Mutating an antibody against ribosomal protein eL30

The starting design is an antibody Fv that sits, mostly through its heavy chain, against two helices and a loop of eL30, a large ribosomal subunit protein from Apocrita. Every structure and outcome here is a computer prediction, unconfirmed by experiment.

Target: MVAQKKQKKAQESINTRLALVMKSGKYVLGYKQTLKSLRQGKAKLVIIASNTPPLRKSEIEYYAMLAKTGVHHYTGNNIELGTACGKYFRVCTLSITDPGNSDIIKSMPTGDQA

Starting design: VH: QVQLQESGPGLVKPSETLSLTCTVSGFLEIGDQWHWVRQAPGKGLEWLGVINYFENPVYNTPFTSRLTISVDTSKNQFSLKLSSVTAADTAVYYCARIGYTYDSHWGQGTLVTVSS VL: EIVLTQSPDFQSVTPKEKVTITCRASQSVDISLHWYQQKPDQSPKLLIKHASTLVSGIPSRFSGSGSGTDFTLTINSLEAEDAATYYCQQFFELPYTFGQGTKLEIK

Structure prediction before any mutation:
């Protein structure tokens, strides 16, 4: 009960912050565009859905390490992440290039990387 | 528990605008999608369109010129306007909420008759 | 747009027998297919989500299977209250679409 409620509350907090990025910030969606943003040094935070294929996940993590960009592992799957972004399609990865009015980057715990 | 209730006039004259409101009770989430579906008497279900929390509507192709779906999150309401109605628009109109886990909640439906 | 074709359109069945309803998509919808039950003068009721996941509160005699283009709803032992019209719906891509429906009646 408490563990389920805490996980739901944590995901709701990230979803609220993500929604504000979608309204006021700049971002790119998808694997290819996320890699591009990392190579160009534009990525401020990368978010990876829970069902992202392991090889793709590892590749994003590697490029984020090189770019010194934080990675958040979203607890929901690519359907849930897409919906949280206000999209009617699945999103496996995304890159926030400008958080706008959101505190999503500042709110990330230091242990977010696994 | 989320509950939905359709409201609006049950009779609309041809060429006028059909206007319906769906009032949503319960807790709303950012991932919610709000759909309109209709069913002509004796016929199957027809998807009309959707709007999400970000106020991005998408309409089924035959309705793109006549349909407007909007949401007022401060009132927990979303609405449908279908312009230039004919007898072919006579149907039971349903609103539905689909959460990001894809569980669905439907209103009970409201019959709208288009007649002189 | 993705067209969903159900079979059969109508079926009269004996209680306690197994019933199978199929839904074929004009292109792959992966597992993004849902099954609804609609009784006369009632709103649709979700039975199965994501092709095979039984919704809480739905009797275990209902099951769903398939992925891609071919999907099946099965009622393992038909009860009298299962007389209804059944619809498949895809949530894979917009515009979302329904199958034409399958009406089940009790002999």
């Amino acid at each position: 009960m408490v563990a389920q409620k805490k996980q739901k509350k944590a995901q709701e907090s990230i979803n609220t912050r993500l929604a504000l990025v979608m309204k006021s910030g700049k971002y790119v969606l998808g694997y290819k565009q996320t890699l591009k943003s990392l190579r160009q040094g534009k990525a401020k935070l990368v978010i990876i859905a829970s069902n992202t294929p392991p090889l793709r996940k590892s590749e994003i993590e590697y490029y984020a390490m090189l770019a010194k960009t934080g990675v958040h592992h979203y607890t929901g799957n690519n359907i849930e992440l897409g919906t949280a972004c206000g999209k009617y399609f699945r999103v496996c990865t995304l890159s926030i290039t400008d958080p706008g009015n959101s505190d999503i980057i500042k709110s990330m715990p230091t242990g977010d990387q696994a | 528990q989320v509950q939905l209730q359709e409201s609006g006039p049950g009779l609309v004259k041809p060429s006028e605008t059909l206007s319906l409101t769906c009032t949503v009770s319960g807790f709303l989430e950012i991932g919610d999608q709000w759909h309109w579906v209709r069913q002509a008497p004796g016929k199957g279900l027809e998807w009309l369109g959707v709007i999400n929390y970000f106020e991005n509507p998408v309409y089924n192709t035959p309705f793109t010129s006549r349909l407007t779906i909007s949401v007022d999150t401060s009132k927990n309401q979303f609405s449908l306007k279908l312009s230039s109605v004919t007898a072919a628009d006579t149907a039971v109109y349903y609103c539905a909420r689909i959460g990001y886990t894809y569980d669905s909640h439907w209103g009970q439906g409201t019959l709208v008759t288009v007649s002189s | 747009e993705i067209v969903l074709t159900q079979s059969p359109d109508f079926q009269s069945v004996t209680p306690k027998e197994k019933v199978t309803i199929t839904c074929r998509a004009s292109q792959s919808v992966d597992i993004s297919l849902h099954w609804y039950q609609q009784k006369p003068d009632q709103s649709p009721k979700l039975l199965i989500k994501h092709a095979s996941t039984l919704v809480s509160g739905i009797p275990s005699r209902f099951s769903g299977s398939g992925s891609g283009t071919d999907f099946t709803l099965t009622i393992n032992s038909l009860e009298a209250e299962d007389a209804a019209t059944y619809y498949c719906q895809q949530f894979f891509e917009l515009p979302y679409t329904f199958g034409q429906g399958t009406k089940l009646e009790i002999k």

Numbering runs sequentially along each chain. Target Y88 is surrounded by heavy Q33, V50, N52, N56 and V58 and light L94. Heavy F54 bridges the two helices, with heavy I30 on the first and heavy Y100 and Y102 on the second. Each round mutates the parent, meaning the best design so far.

Round 1 changes N to Y at heavy position 52, in CDR-H2. The asparagine hydrogen-bonds to the target G86 backbone and meets target Y88 through packing and a backbone hydrogen bond. The predicted effect on binding is a large reduction, so the parent stays. No reliable pose emerges; a ring may be too bulky here.

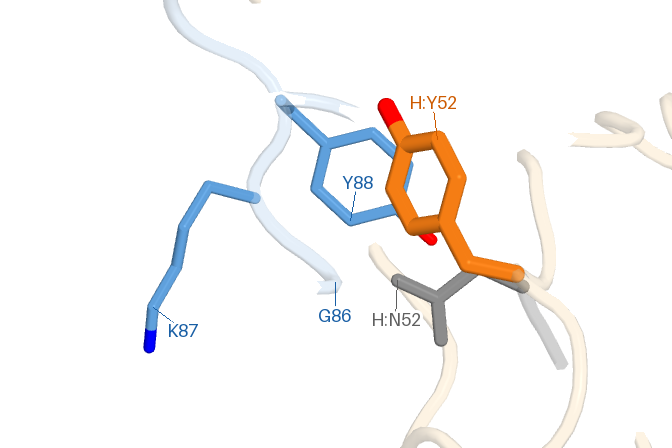
Heavy N (gray) to Y (orange) at 52, overlaid on the parent's pose, with target G86, K87 and Y88 (blue). In every panel, a dashed line is a polar contact in that particular model; a bond that most other predictions lack is treated as absent in the text.

Round 2 changes N to R at heavy position 52, Y to T at heavy 53 and Y to I at light 96. N52 holds the target loop, while the tyrosines graze target K23 and Y88, respectively. Together these probably impair predicted binding severely, and they are dropped. The pose is uncertain, and losing the asparagine is one plausible cause.

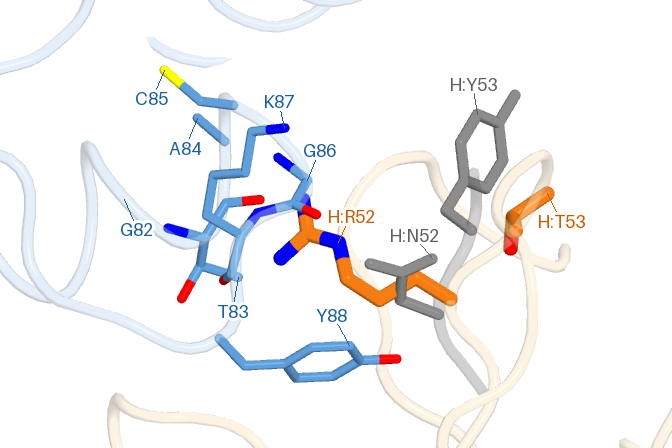
Heavy N to R at 52 and Y to T at 53, overlaid on the parent's pose near target G82 through Y88.

Round 3 changes G to Y at heavy position 31, N to Q at 52 and Y to R at 100. Besides N52's loop contacts, G31 brushes target T83, and Y100 rests on target E80 and T83. With these included, the binder is expected to fall far below the parent. It cannot be placed reliably. Glutamine keeps the amide but may reach too far.

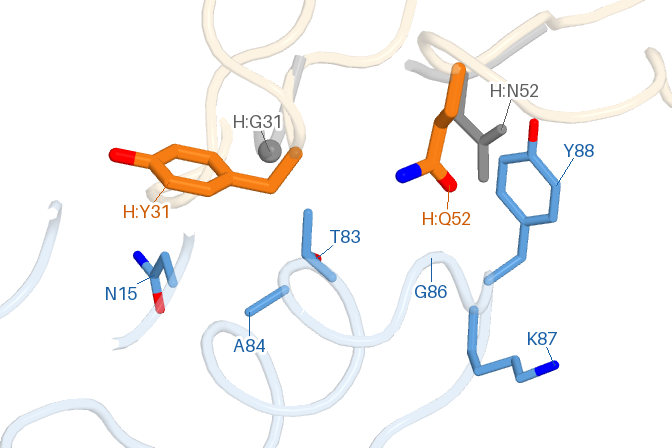
Heavy N to Q at 52 and G to Y at 31, overlaid on the parent's pose near target T83, G86 and Y88.

Round 4 changes L to Y at light position 94, a CDR-L3 residue against target Y88. The modelled effect is a large loss of binding. No dependable pose results, perhaps because another ring crowds Y88.

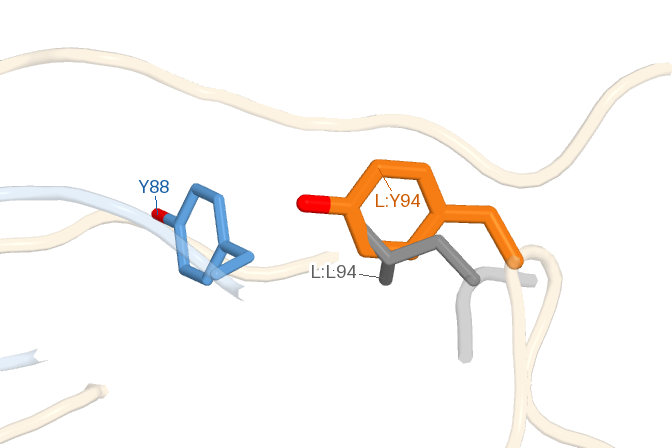
Light L to Y at 94, beside target Y88.

Round 5 changes E to L at heavy position 29, I to L at 30 and Q to R at 33, all in CDR-H1. E29 has no lasting contact, I30 touches target N15, T16 and A19, and Q33 touches target Y88. The trio probably weakens predicted binding and is discarded. Heavy R33 gains a hydrogen bond to the target K87 backbone, but heavy L30 loses N15 and the pose shifts, rearranging CDR-H3 contacts. The new bond apparently cannot compensate.

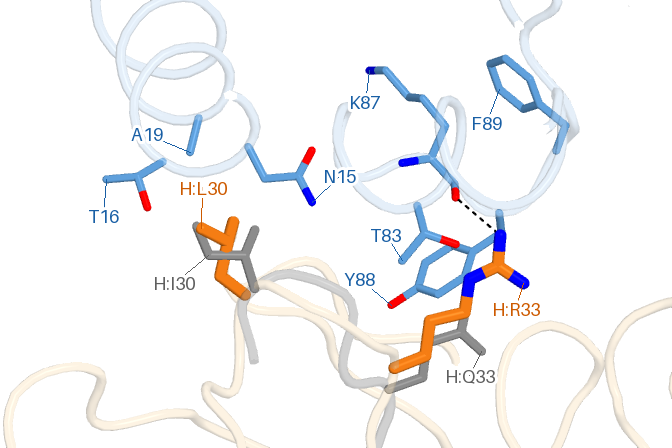
Heavy I to L at 30 and Q to R at 33, near target N15, A19, K87 and Y88.

Round 6 changes I to W at heavy position 51, which only skims target Y88. Carrying it, the binder is predicted to underperform the parent badly. No clear pose explains why, though tryptophan might distort CDR-H2.

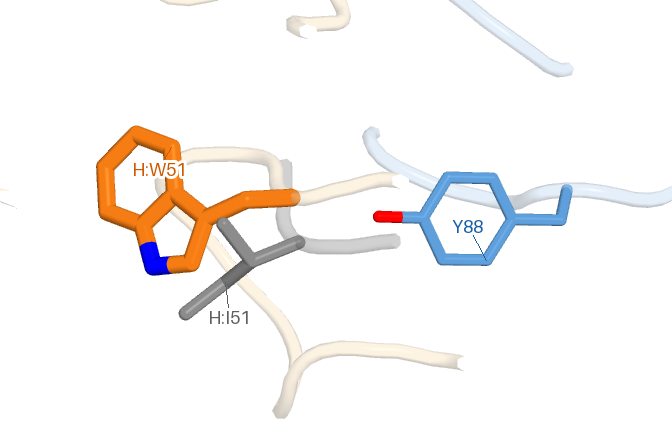
Heavy I to W at 51, near target Y88.

Round 7 changes F to Y at heavy position 54, which lies against target A19, M22, K23, A84, C85 and G86. The computed effect on binding is a reduction. Tyrosine keeps only A19 and G86, suggesting that its hydroxyl fits this largely nonpolar patch poorly.

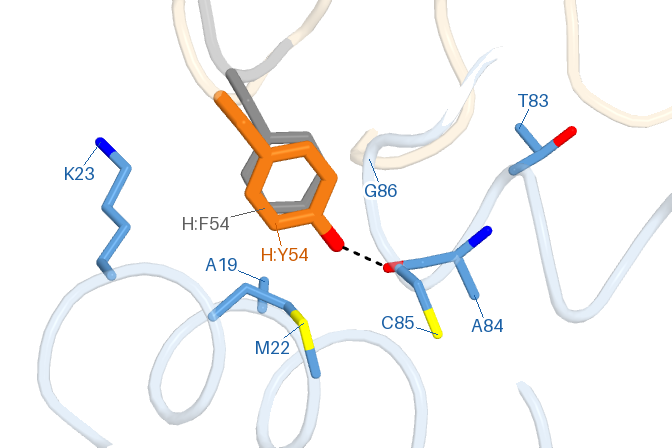
Heavy F to Y at 54, among target A19, M22, K23 and G86.

Round 8 changes G to L at heavy position 31, N to L at 52 and Y to S at 102. G31 grazes target T83, N52 holds target G86 and Y88, and Y102 covers target I79. The set is predicted to impair binding greatly. Placement is uncertain, but leucine's side chain cannot hydrogen-bond as asparagine's does, which may contribute.

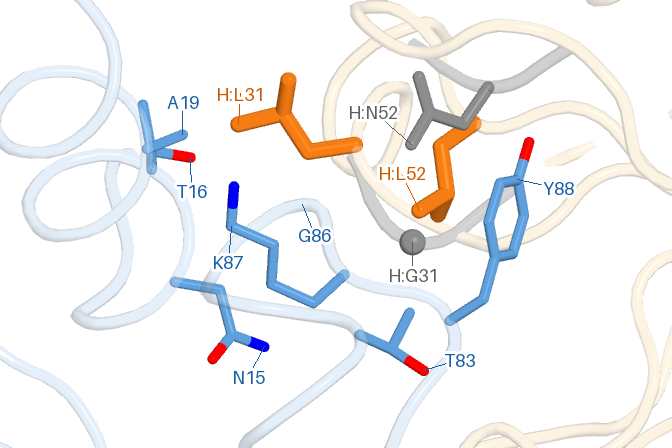
Heavy N to L at 52 and G to L at 31, near target T83, G86 and Y88.

Round 9 changes F to E at heavy position 54, Y to V at heavy 102 and D to Q at light 30. F54 spans the helices, Y102 touches target I79, and D30 has no stable partner. With these, the binder is expected to trail the parent by far. The pose is unresolved; burying a charge at 54 could be costly.

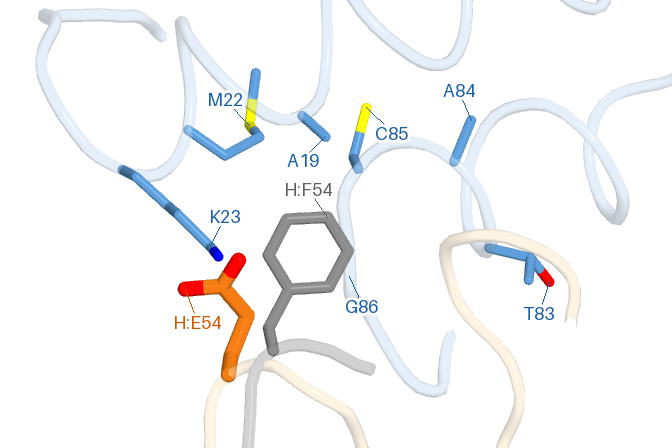
Heavy F to E at 54, near target A19, M22, K23 and C85.

Round 10 changes I to F at heavy position 51, N to D at 52 and Y to L at 53. Flanking the loop-binding N52, I51 brushes target Y88 and Y53 brushes target K23. The predicted effect is a steep drop in binding, with no trustworthy pose. Aspartate matches asparagine's size but lacks its hydrogen-bond donor, which may matter beside target G86.

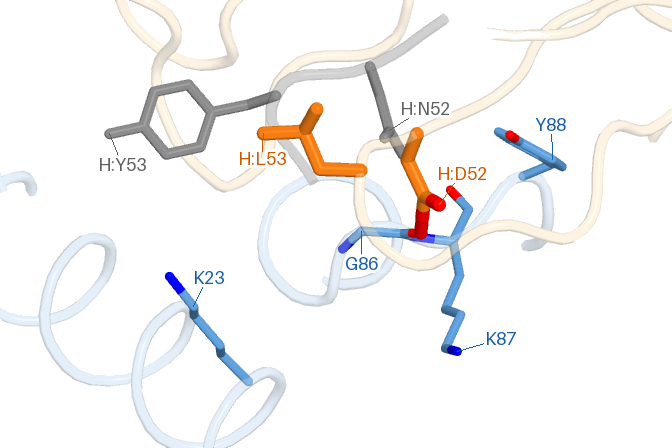
Heavy N to D at 52 and Y to L at 53, near target K23, G86 and Y88.

Round 11 changes F to L at heavy position 27, F to I at 54 and V to I at 58. F27 grazes target E12, F54 bridges the helices, and V58 meets target Y88. These probably impair modelled binding, so the starting design remains the parent. Heavy E55 gains a salt bridge to target K87, but heavy I54 loses target M22, A84 and C85, which may outweigh it.

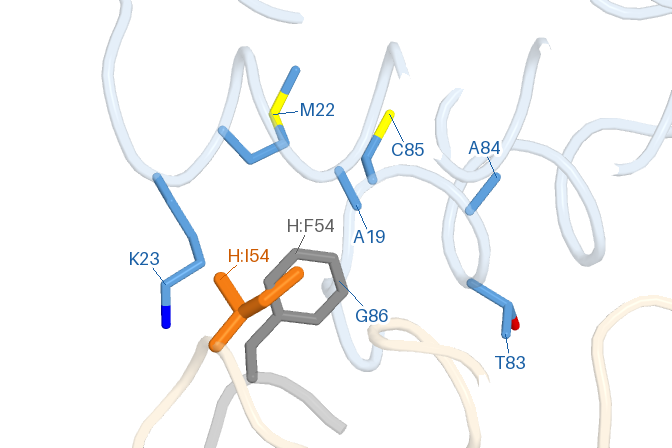
Heavy F to I at 54, near target A19, M22, K23 and G86.

Round 12 changes V to A at heavy position 58, which leans on target Y88. With alanine included, the binder is predicted to outbind the parent, and it replaces it. A58 still touches Y88, so that contact does not explain the gain. A smaller side chain may let the target loop settle more comfortably.

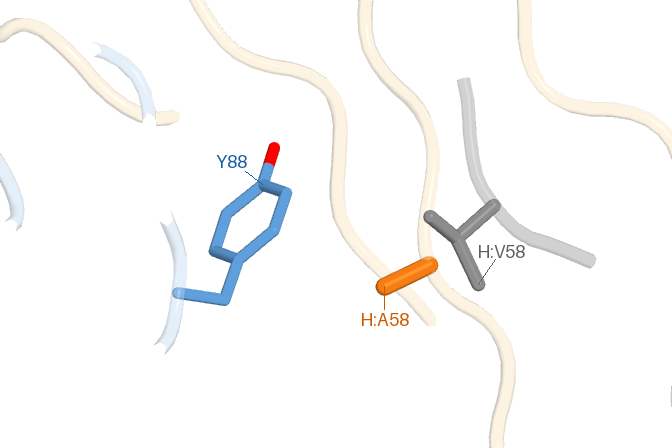
Heavy V to A at 58, beside target Y88.

Round 13 changes G to L at heavy position 31, N to E at 52 and T to K at 101. G31 and T101 skim target T83 and E80, respectively, and N52 still holds the loop. Against the new parent, the computed effect is a large reduction. No firm pose appears, possibly again for want of the asparagine.

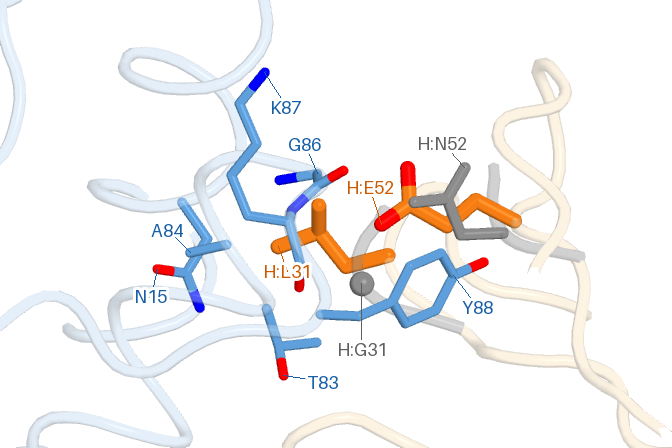
Heavy N to E at 52 and G to L at 31, overlaid on the parent's pose near target T83, G86 and Y88.

Round 14 changes I to D at heavy position 30, F to G at 54 and Y to T at 100. In this parent, I30 touches target T16 and A19, F54 spans the helices, and Y100 meets target N15. The combination is expected to damage binding severely. The pose is unreliable, plausibly because so much nonpolar surface is gone.

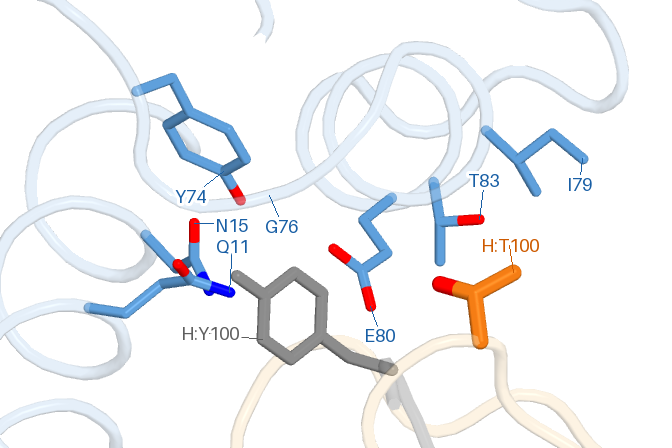
Heavy Y to T at 100, overlaid on the parent's pose near target N15, Y74 and E80.

Round 15 changes Y to F at heavy position 53, which grazes target K23. With it, the binder is predicted to track the parent closely, and the parent stays. F53 makes no lasting contact, so the hydroxyl seems dispensable.

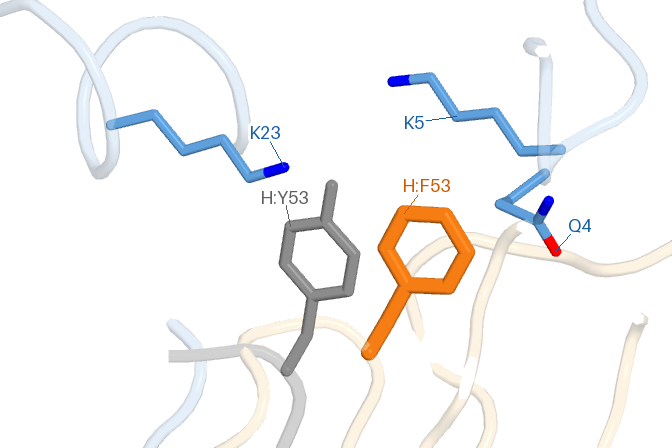
Heavy Y to F at 53, with target Q4, K5 and K23.

Round 16 changes I to V at heavy position 30, Y to F at 53 and F to L at 54. I30 touches target T16 and A19, Y53 brushes target K23, and F54 covers target A19, M22, K23, C85 and G86. The predicted effect on binding is an improvement, and all three are kept. V30 meets target N15 and A19, F53 settles on target A84 and G86, and L54 retains M22, K23 and G86. Heavy N52 and Y102 gain hydrogen bonds to target Y88 and T83, respectively, while light F92 loses one to target R90. The smaller leucine may let F53 share the patch, but no mutation can be credited alone.

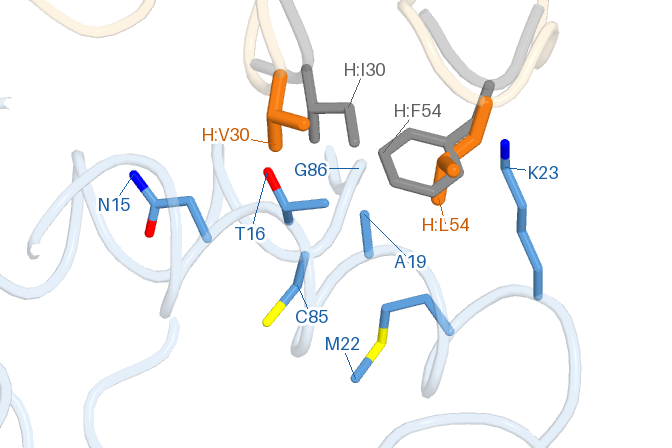
Heavy F to L at 54 and I to V at 30, near target N15, A19, M22, K23 and G86.

Round 17 changes F to Y at light position 91, which has no stable target contact. This probably impairs predicted binding and is not kept. Y91 just reaches target I79, while light S32 loses its hydrogen bond to target R90, perhaps a poor trade.

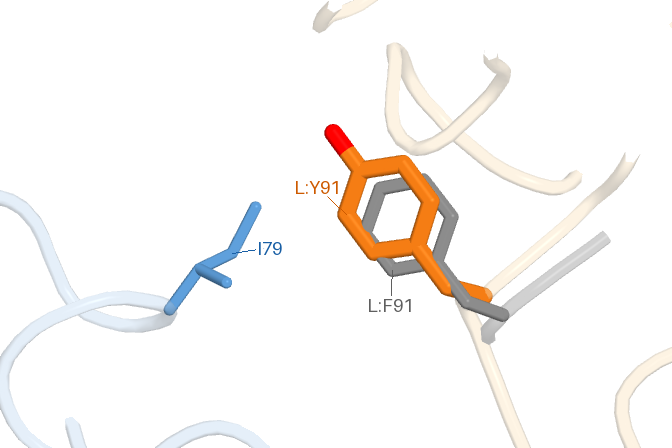
Light F to Y at 91, near target I79.

The best design comes from round 16 and is predicted to bind far better than the start, with a confidently modelled interface. It carries I to V at position 30, Y to F at 53, F to L at 54 and V to A at 58, all heavy.

Final design: VH: QVQLQESGPGLVKPSETLSLTCTVSGFLEVGDQWHWVRQAPGKGLEWLGVINFLENPAYNTPFTSRLTISVDTSKNQFSLKLSSVTAADTAVYYCARIGYTYDSHWGQGTLVTVSS VL: EIVLTQSPDFQSVTPKEKVTITCRASQSVDISLHWYQQKPDQSPKLLIKHASTLVSGIPSRFSGSGSGTDFTLTINSLEAEDAATYYCQQFFELPYTFGQGTKLEIK

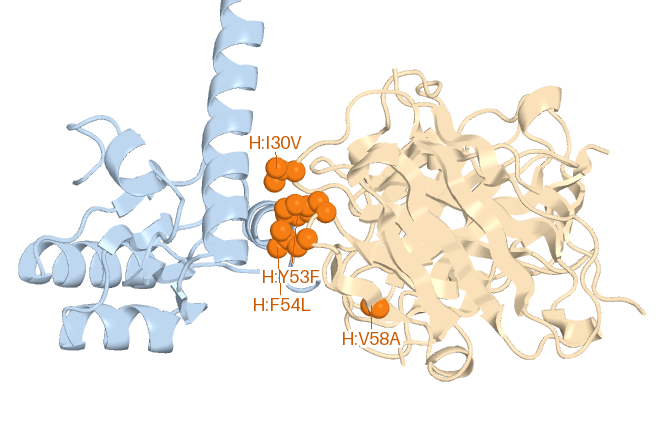
The final complex, with the target pale blue, the binder pale orange and the mutated side chains as orange spheres.

The predictions favor a binder that cradles target Y88 without crowding it, using heavy Q33, V50, N52 and N56 and light L94, with a small residue at heavy 58. Heavy 52 is best left as asparagine, bonded to the target G86 backbone: every variant replacing it fares far worse, although only tyrosine is tested alone.

On the helices, the predictions favor nonpolar side chains at heavy 30, 53 and 54, best as V, F and L together. Heavy Y100 and Y102 combine packing with hydrogen bonds to target Y74 and T83. Light D30, S32 and F92 hold target R90 through a salt bridge, a hydrogen bond and packing. The predictions argue against bulky rings at heavy 51, heavy 52 and light 94, against added hydroxyls at heavy 54 and light 91 and, less certainly, against acidic residues at heavy 30 and 54.